The target is a carboxypeptidase regulatory-like domain-containing protein from Isosphaeraceae.

Target sequence: MRSIRKYSFMFSCVLTVLLSACGSAEKHPETVPVSGKVTYDGKPVPKGTITFQPADGQPAVGEIQPDGSFQLSTFGEKDGAVLGVHKIMIISNTADPTMIPGSSPGYVKPKDIIPKKYNQLQTSGLEATVSKDKSAYDFDLK

Starting nanobody (VHH), numbered sequentially along the chain: QVQLVESGGGLVQAGGSLRLSCAASGSEFNGILQGWYRQAPGKQRELVAAIFFPKRIIYADSVKGRFTLSRDNAKNTVYLQMNSLKPEDTAVYYCNVYGVDHYWGQGTQVTVSS

Co-folded model of the target and the binder:
């Protein structure tokens, strides 16, 4: 019986020694913790996301907290970002991401909290070099 | 541009289970929210379950305790395990990714017969 038919699926390894080898089954580049704060004209950006995109590989993403702080995750919770140069984009507006225009009751058209140029890697002008020597990265947007 | 690949829909008897998957890909995309909405005939599209990266999950009240959302962060793929299915769960299920805007899959039919 069983999930053997989904077999290849989980490979039943979910309960085996392979399952207990946490992290070793997902071979990924080393990451280092990355945190920081985002401000706009010196005031905390109160919500949104910040993305660190390396030249090659998986981007790191963090949700911006009400005090402007963030912590990045790439492969696991708060594991940071891969080493090297990252291009950065920041998205911050008043949207409720779960609501659909024209469908969700109570939908309100969102307003930008920061200039739209920061929403794209190509236009943000933001960059950082992630290294083992630095854990905090702050951005004051204008 | 974001590309979404959905799978796992079908016909099942009440009390049964299905597992949906949705893989997201695309250049320069990194969605803050990924999950599932559904639309039954004559109804508006409604949230079923969504994950705010990396781990914060929300569920519609009607599915709490029966549906479980999970995400494989390396593959940008979400899985919706749907247990104890009821006829009222019958709908087209749409994968969704939100970054700057909402991106939708083409939908997969789930039909729960009594």
């Amino acid at each position: 019986m069983r999930s053997i038919r989904k077999y290849s699926f989980m490979f039943s390894c979910v309960l085996t020694v392979l399952l207990s080898a946490c992290g070793s089954a997902e071979k990924h580049p080393e990451t280092v913790p990355v945190s920081g704060k985002v401000t706009y004209d010196g005031k905390p950006v109160p919500k949104g996301t910040i993305t660190f995109q390396p030249a090659d590989g998986q981007p790191a993403v963090g949700e911006i907290q009400p005090d402007g702080s963030f912590q990045l995750s790439t492969f696991g919770e708060k594991d940071g970002a891969v080493l090297g140069v990252h291009k950065i984009m920041i998205i911050s507006n008043t949207a409720d991401p779960t609501m659909i225009p024209g469908s969700s009751p109570g939908y309100v058209k969102p307003k930008d909290i920061i200039p739209k140029k920061y929403n794209q890697l190509q236009t943000s002008g933001l960059e950082a070099t992630v290294s083992k020597d630095k854990s905090a990265y702050d951005f004051d947007l204008k | 541009q974001v590309q979404l690949v959905e799978s796992g829909g079908g016909l099942v008897q009440a009390g049964g289970s299905l597992r949906l998957s949705c893989a997201a890909s695309g250049s320069e995309f990194n969605g803050i929210l990924q999950g599932w909405y559904r639309q039954a005939p004559g109804k508006q599209r409604e949230l079923v379950a969504a994950i705010f990266f990396p781990k914060r999950i929300i569920y519609a009240d009607s599915v709490k305790g029966r549906f479980t959302l999970s995400r494989d962060n390396a593959k940008n793929t979400v899985y919706l395990q749907m247990n104890s299915l009821k006829p009222e769960d019958t709908a087209v299920y749409y994968c969704n990714v939100y970054g700057v805007d909402h991106y939708w899959g083409q939908g997969t039919q789930v039909t729960v017969s009594s």

All structures and binding outcomes below are computed predictions, not measurements.

## Mutant 1: N30S/F52T

Combining N30S in CDR1 with F52T in CDR2 is predicted to be harmful. In the starting binder, Asn30 rests against target Thr51 and Met89, while Phe52 covers target Pro97 and Thr98. Both replacements are smaller and may leave those surfaces uncovered, but the mutant cannot be placed reliably on the target, so its contacts are unknown.

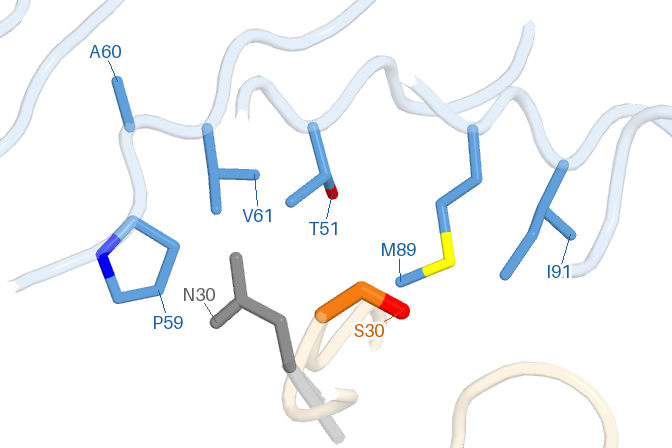
N30S, with the old side chain in gray, the new one in orange and target residues including Thr51 and Met89 in blue. Throughout, dashed lines are the polar contacts of just the one model drawn; the text goes by what most predictions agree on, which may be fewer bonds.

## Mutant 2: N30I/F52Y

With N30I/F52Y at the same positions, predicted binding is reduced. Ile30 keeps target Met89 and trades Thr51 for Pro59. Tyr52 leaves target Pro97 and Thr98 and only grazes Lys47. Losing an aromatic ring against proline is a plausible cost, although neither substitution is tested alone.

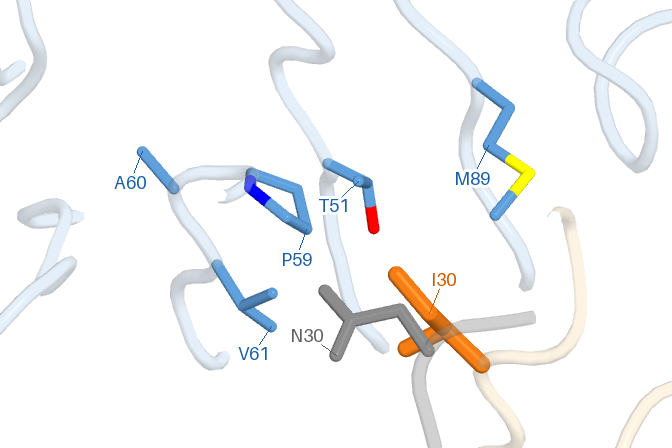
N30I beside target Thr51, Pro59 and Met89.

## Mutant 3: I32V/G99S

I32V in CDR1 plus G99S in CDR3 gives a predicted gain. The shorter Val32 keeps target Thr49 and adds Val61, a good hydrophobic match. Ser99, like the glycine before it, hardly meets target Ile91, but neighbouring binder Val100 now reaches target Asn119. The loops may settle more comfortably, through either substitution or both. This mutant becomes the parent sequence.

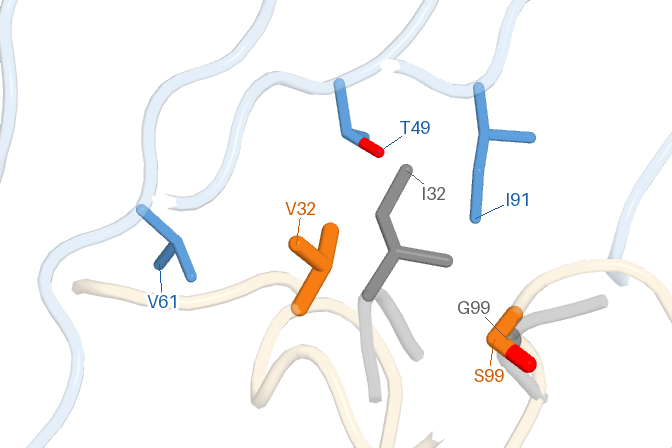
I32V and G99S with target Thr49, Val61 and Ile91.

## Mutant 4: S27A/G31R/V32T

The CDR1 substitutions S27A/G31R/V32T leave predicted binding essentially unchanged. Where Gly31 has no stable contact, Arg31 hydrogen-bonds to the backbone of target Pro59 and Thr74. Meanwhile, the more polar Thr32 keeps target Thr49 but loses Val61, and Ala27 gives up a faint touch on target Leu121. Gains and losses may cancel, and the parent sequence stays.

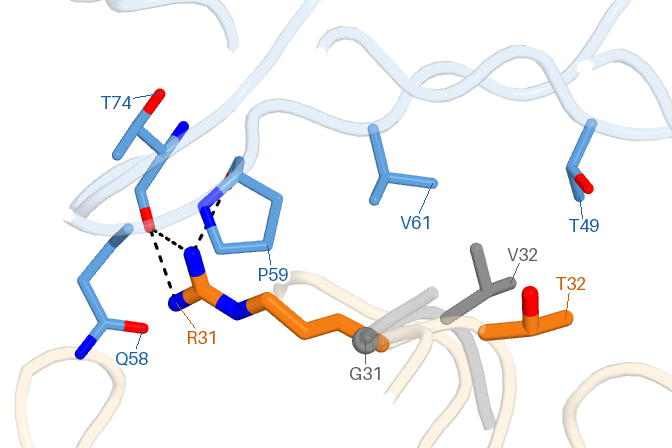
G31R and V32T near target Thr49, Pro59, Val61 and Thr74.

## Mutant 5: N30A/P54V

N30A in CDR1 with P54V in CDR2 is a predicted loss. Asn30 only skims the target in the current parent, and Ala30 settles against target Thr51. However, Pro54 sits on target Ser73 and Glu77, whereas Val54 scarcely reaches Glu77. Binder Phe53 also moves from target Ser73 and Thr74 toward Thr49 and Glu63, which suggests that CDR2 is less well seated.

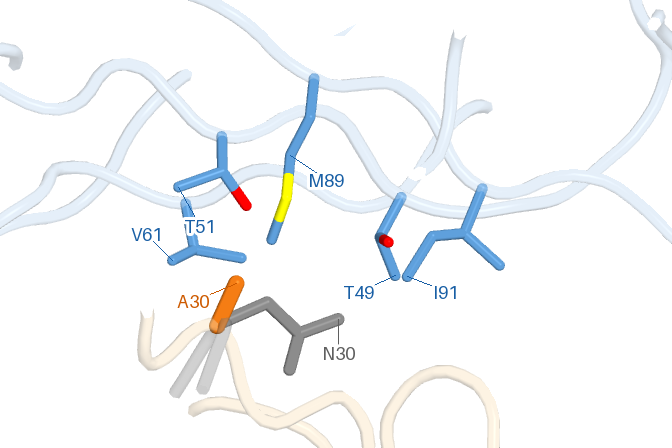
N30A among target Thr49, Thr51, Val61, Met89 and Ile91.

## Mutant 6: S27V/L33V/F53Q

S27V/L33V/F53Q, spanning CDR1 and CDR2, is predicted to be very harmful. In the parent, Leu33 lies on target Pro97, Phe53 covers target Val61, Ser73 and Thr74, and Ser27 makes little contact. Shortening the leucine and replacing the ring with an amide removes hydrophobic surface. No dependable complex emerges, so that explanation remains a guess.

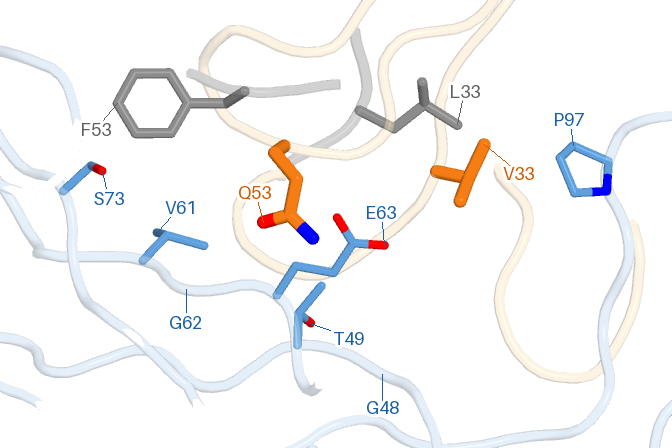
F53Q and L33V with target Val61, Ser73 and Pro97.

## Mutant 7: V32L/F52T/Y98F

Predicted binding is reduced by V32L/F52T/Y98F, one substitution in each CDR. Leu32 retains target Thr49 without Val61, and Thr52 loses the contact that phenylalanine makes with target Pro97. Phe98 keeps the tyrosine's contact with that proline and adds target Ala95. The lost packing at binder positions 32 and 52 looks the likelier cause, though the effects cannot be separated.

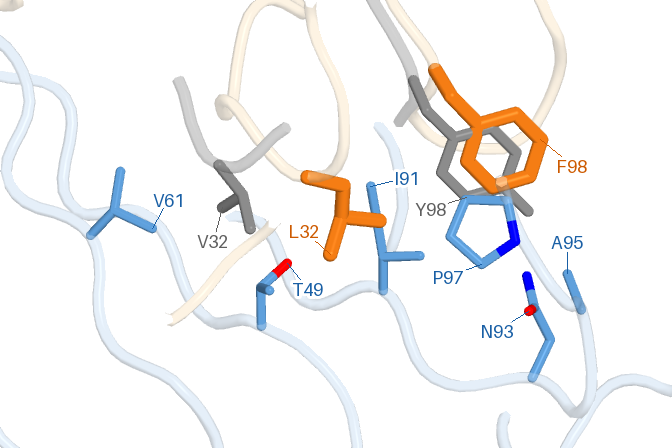
Y98F and V32L alongside target Thr49, Val61, Ala95 and Pro97.

## Mutant 8: I58V/V100A/H102F

I58V in CDR2 with V100A/H102F in CDR3 produces a large predicted loss. His102 hydrogen-bonds to the backbone of target Pro97 and Met99. The Phe102 side chain cannot do this and leans on target Pro101 instead. Ala100 hardly reaches target Ile91 and Asn119, where valine packs, and Val58 loses a marginal contact with target Thr98. Both the polar and the hydrophobic losses in CDR3 could matter.

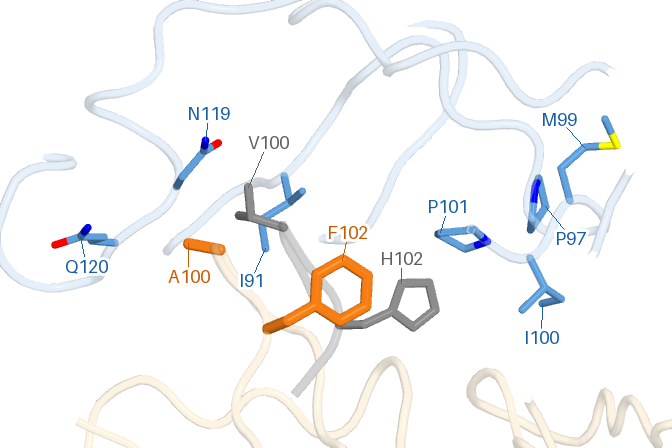
H102F and V100A with target Ile91, Pro97, Met99, Pro101 and Asn119.

## Mutant 9: Y98R/S99I

With Y98R/S99I in CDR3, predicted binding is sharply reduced. Tyr98 offers target Pro97 a flat ring, whereas the flexible, charged Arg98 only brushes target Ala95, Asp96 and Pro97. Ile99 adds bulk without firm contact at target Met89 or Ile91. Binder His102 also loses its hydrogen bond to the Pro97 backbone, so the hold on this target loop appears looser.

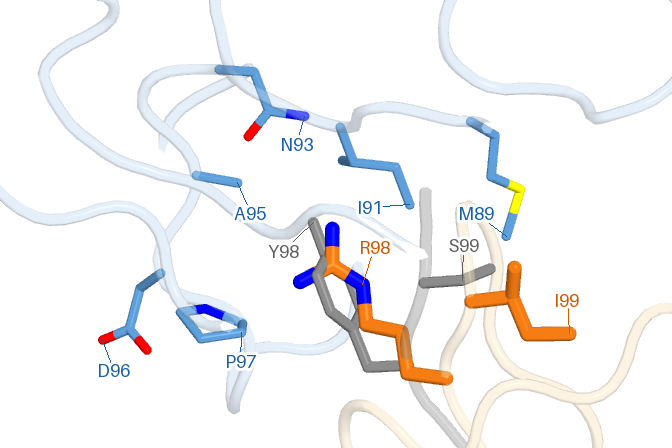
Y98R and S99I near target Met89, Ile91, Ala95, Asp96 and Pro97.

## Mutant 10: S27L/E28N

The CDR1 pair S27L/E28N is predicted to be harmful. In the parent, Ser27 and Glu28 only graze target Leu121 and Gln120, respectively. Leu27 finds no lasting partner, and Asn28 lightly touches target Gln53, Pro59 and Leu121. These local contacts explain little, though farther away binder Phe53 loses target Thr74 and binder Pro54 loses target Glu77.

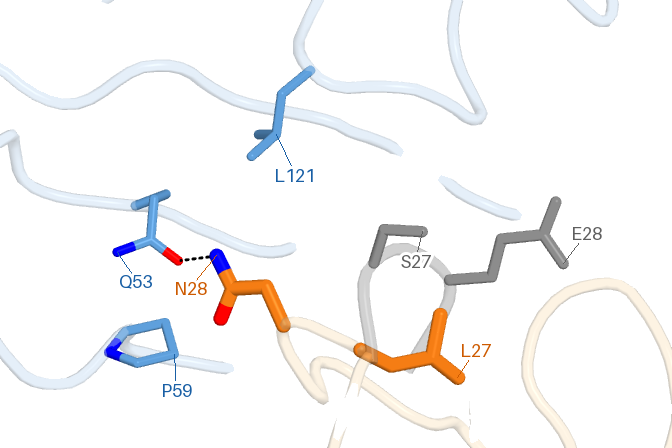
E28N and S27L near target Gln53, Pro59 and Leu121, with the old binder laid onto the new pose.

## Mutant 11: N30D/F53Y/P54F

N30D/F53Y/P54F comes out as a predicted loss. In CDR1, Asp30 gains a hydrogen bond to target Thr49. In CDR2, Tyr53 moves to target Thr49 and Glu63, while Phe54 takes over target Val61, and neither keeps the parent's packing on target Ser73. Adjacent large rings may be an awkward fit here.

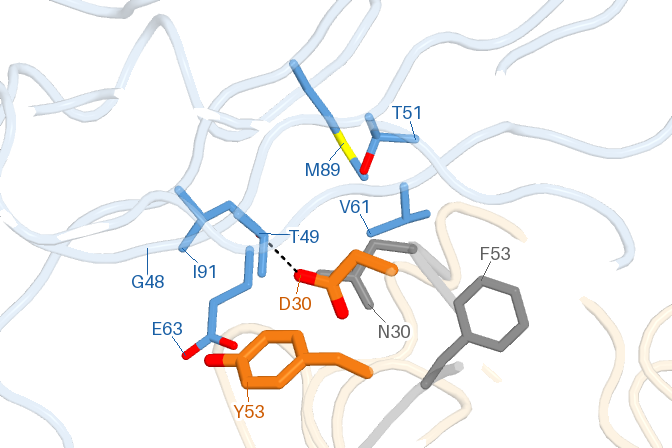
N30D and F53Y with target Thr49, Thr51, Val61 and Glu63.

## Mutant 12: P54H/Y98L

P54H in CDR2 and Y98L in CDR3 together reduce predicted binding greatly. His54 barely reaches target Ser73 and gives up proline's contact with target Glu77. Leu98 still meets target Pro97, though without a ring, and framework Tyr37 loses its hydrogen bond to the backbone of target Thr98. Either substitution could be responsible.

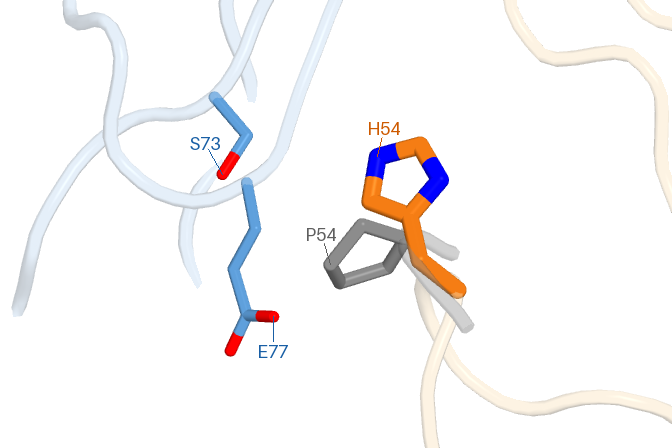
P54H beside target Ser73 and Glu77.

## Mutant 13: V32T/K55G

For V32T in CDR1 with K55G in CDR2, predicted binding is reduced. Thr32 again keeps target Thr49 and drops Val61. Lys55 packs against target Glu77 and forms a salt bridge with it, while Gly55 has no stable contact. V32T is part of the predicted harmless combination in mutant 4, so the missing charge pair is the stronger suspect, although Arg31 may have masked a cost there.

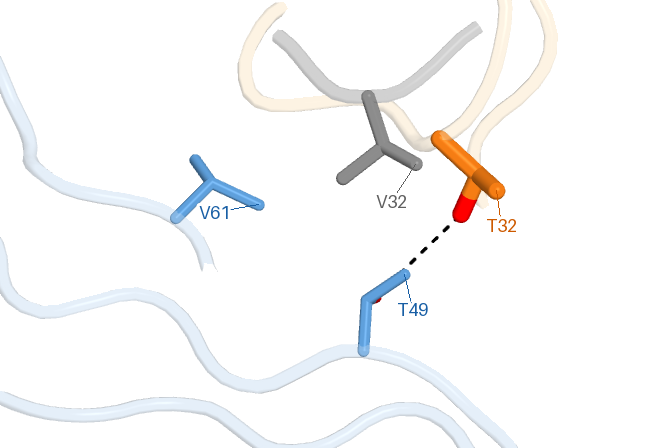
V32T beside target Thr49 and Val61.

## Mutant 14: K55Y/H102K

K55Y/H102K, in CDR2 and CDR3, gives a large predicted loss. Tyr55 has no positive charge to offer target Glu77, and a long, mobile Lys102 may not reproduce histidine's hydrogen bonds to the backbone of target Pro97 and Met99. This reasoning rests on the parent's contacts, because the mutant's placement is too uncertain to interpret.

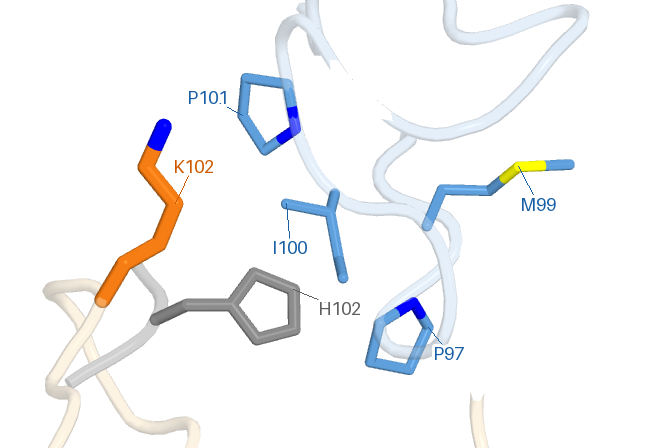
H102K near target Pro97, Met99, Ile100 and Pro101, with the mutant laid onto the earlier design's pose.

## Mutant 15: S27K/F53Y/S99E

S27K/F53Y/S99E, touching all three CDRs, is predicted to be very harmful. Tyr53 keeps target Val61 and hydrogen-bonds to target Gln58 and the backbone of Pro59 and Thr74. Lys27 makes no regular contact, and Glu99 brings an apparently unpaired charge near hydrophobic target Ile91. Binder Pro54 and Asn73 also lose target Glu77 and Phe75, respectively. New hydrogen bonds evidently do not guarantee a predicted gain.

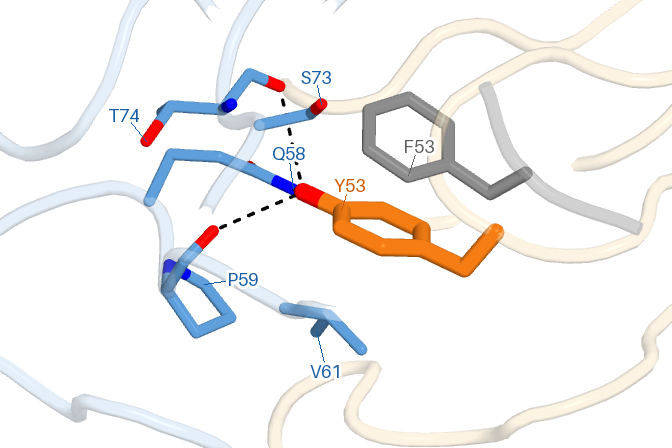
F53Y among target Gln58, Pro59, Val61, Ser73 and Thr74.

## Mutant 16: N30A/F53G/P54V

With N30A/F53G/P54V, predicted binding is improved. The binder shifts on the target. Gly53 makes only glancing contacts, and Val54 lies across target Val61, Gly62 and Glu63, away from proline's old site at Ser73 and Glu77. In CDR1, the backbones of Ala30 and Gly31 hydrogen-bond to target Thr51 and Thr49, respectively, and Glu28 packs against target Met89 and Leu121.

The only difference from mutant 5 is F53G, so in this background removing the ring turns a predicted loss into a gain. The extra room or backbone freedom probably lets both loops settle onto the target's strands. This mutant becomes the parent sequence.

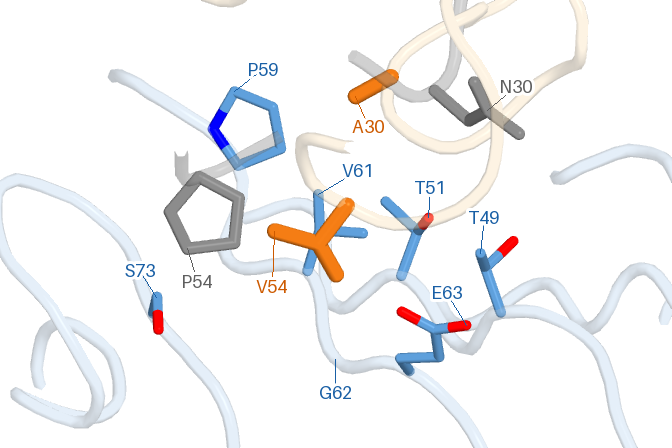
N30A and P54V with target Thr51, Pro59, Val61, Gly62 and Glu63.

## Mutant 17: E28Q/R56S

E28Q in CDR1 with R56S in CDR2 is predicted to be helpful. Gln28 keeps target Met89 and Leu121, adds Pro59 and hydrogen-bonds to Gln53. The backbone of binder Gly26 also bonds to target Gln122. In exchange, Ser56 gives up arginine's salt bridge with target Glu63, and binder Ala30 loses target Thr51 and Pro59. A neutral amide may suit the largely hydrophobic patch better than a carboxylate, although E28Q is not tested alone. Both substitutions enter the parent sequence.

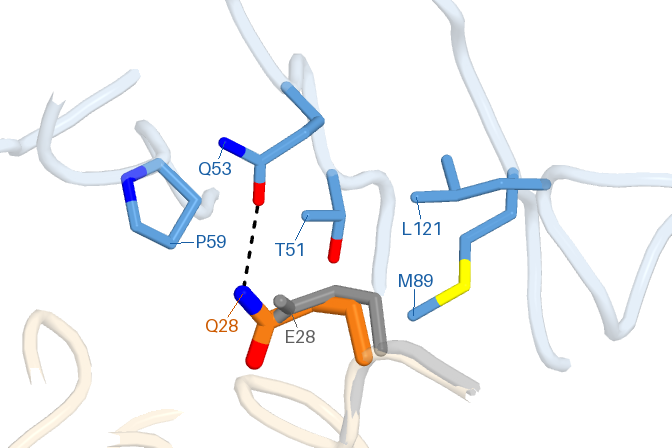
E28Q among target Gln53, Pro59, Met89 and Leu121.

## Mutant 18: L33F/K55Y

L33F in CDR1 plus K55Y in CDR2 brings a large predicted loss. Phe33 keeps target Pro97 but loses leucine's contact with Ala95, and neighbouring binder Val32 comes off target Ile91. Tyr55 packs against target Ser73 and Glu77 and hydrogen-bonds to both, but the salt bridge is gone. The lost charge, the extra bulk at position 33 or both may outweigh the new contacts, and the parent sequence stays.

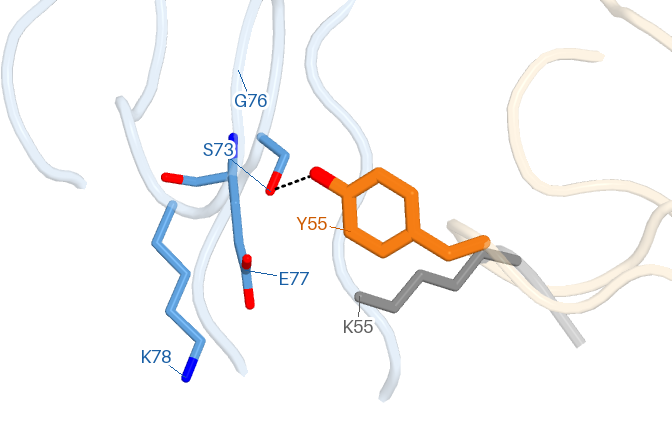
K55Y beside target Ser73, Gly76, Glu77 and Lys78.

## The resulting design and what the target wants

The best design is mutant 17, carrying E28Q/N30A/I32V/F53G/P54V/R56S/G99S. Its predicted binding is greatly improved over the start, and its interface is modelled with confidence.

Final sequence: QVQLVESGGGLVQAGGSLRLSCAASGSQFAGVLQGWYRQAPGKQRELVAAIFGVKSIIYADSVKGRFTLSRDNAKNTVYLQMNSLKPEDTAVYYCNVYSVDHYWGQGTQVTVSS

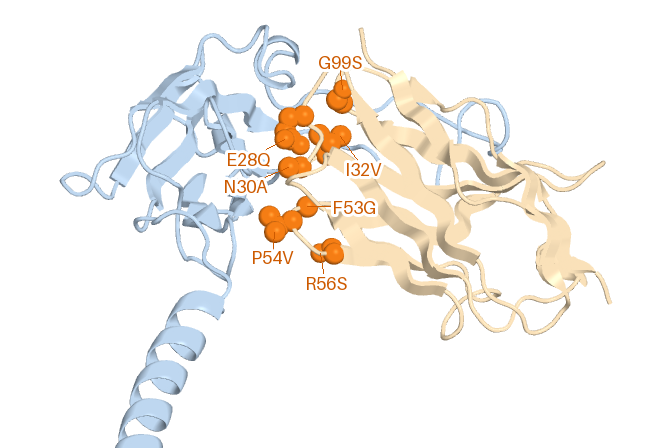
The whole final complex, with the target in pale blue, the binder in pale orange and side chains that differ from the start as orange spheres.

The predictions favor a hydrophobic and aromatic cradle for the target loop from Ala95 to Pro101. Binder Leu33, Phe52 and Ile58 meet target Pro97, while framework Tyr37, Arg45 and Trp104 surround target Ile100. In CDR3, they favor a ring at Tyr98, beside target Ala95, and valine at 100. They also favor His102, which can both pack and hydrogen-bond, doing so in the final complex with target Pro101 and Tyr107, respectively.

Along the target's strands, the predictions favor neutral Gln28 near target Gln53 and Met89, small residues at binder positions 30 and 31, and compact Val32, although Arg31 is tolerated in one earlier combination. In CDR2, they favor Val54 when paired with Gly53, and a positive Lys55 facing target Glu77. The salt bridge from binder position 56 appears dispensable.

The substitutions to avoid are those replacing binder Leu33, Phe52, Lys55, Tyr98 or His102. Every mutant that does so is a predicted loss, though always alongside other substitutions. Added bulk or extra hydrogen bonds in CDR2 are no assurance of a predicted gain, and neighbouring positions are best judged together, since shrinking one side chain may let the next one fit.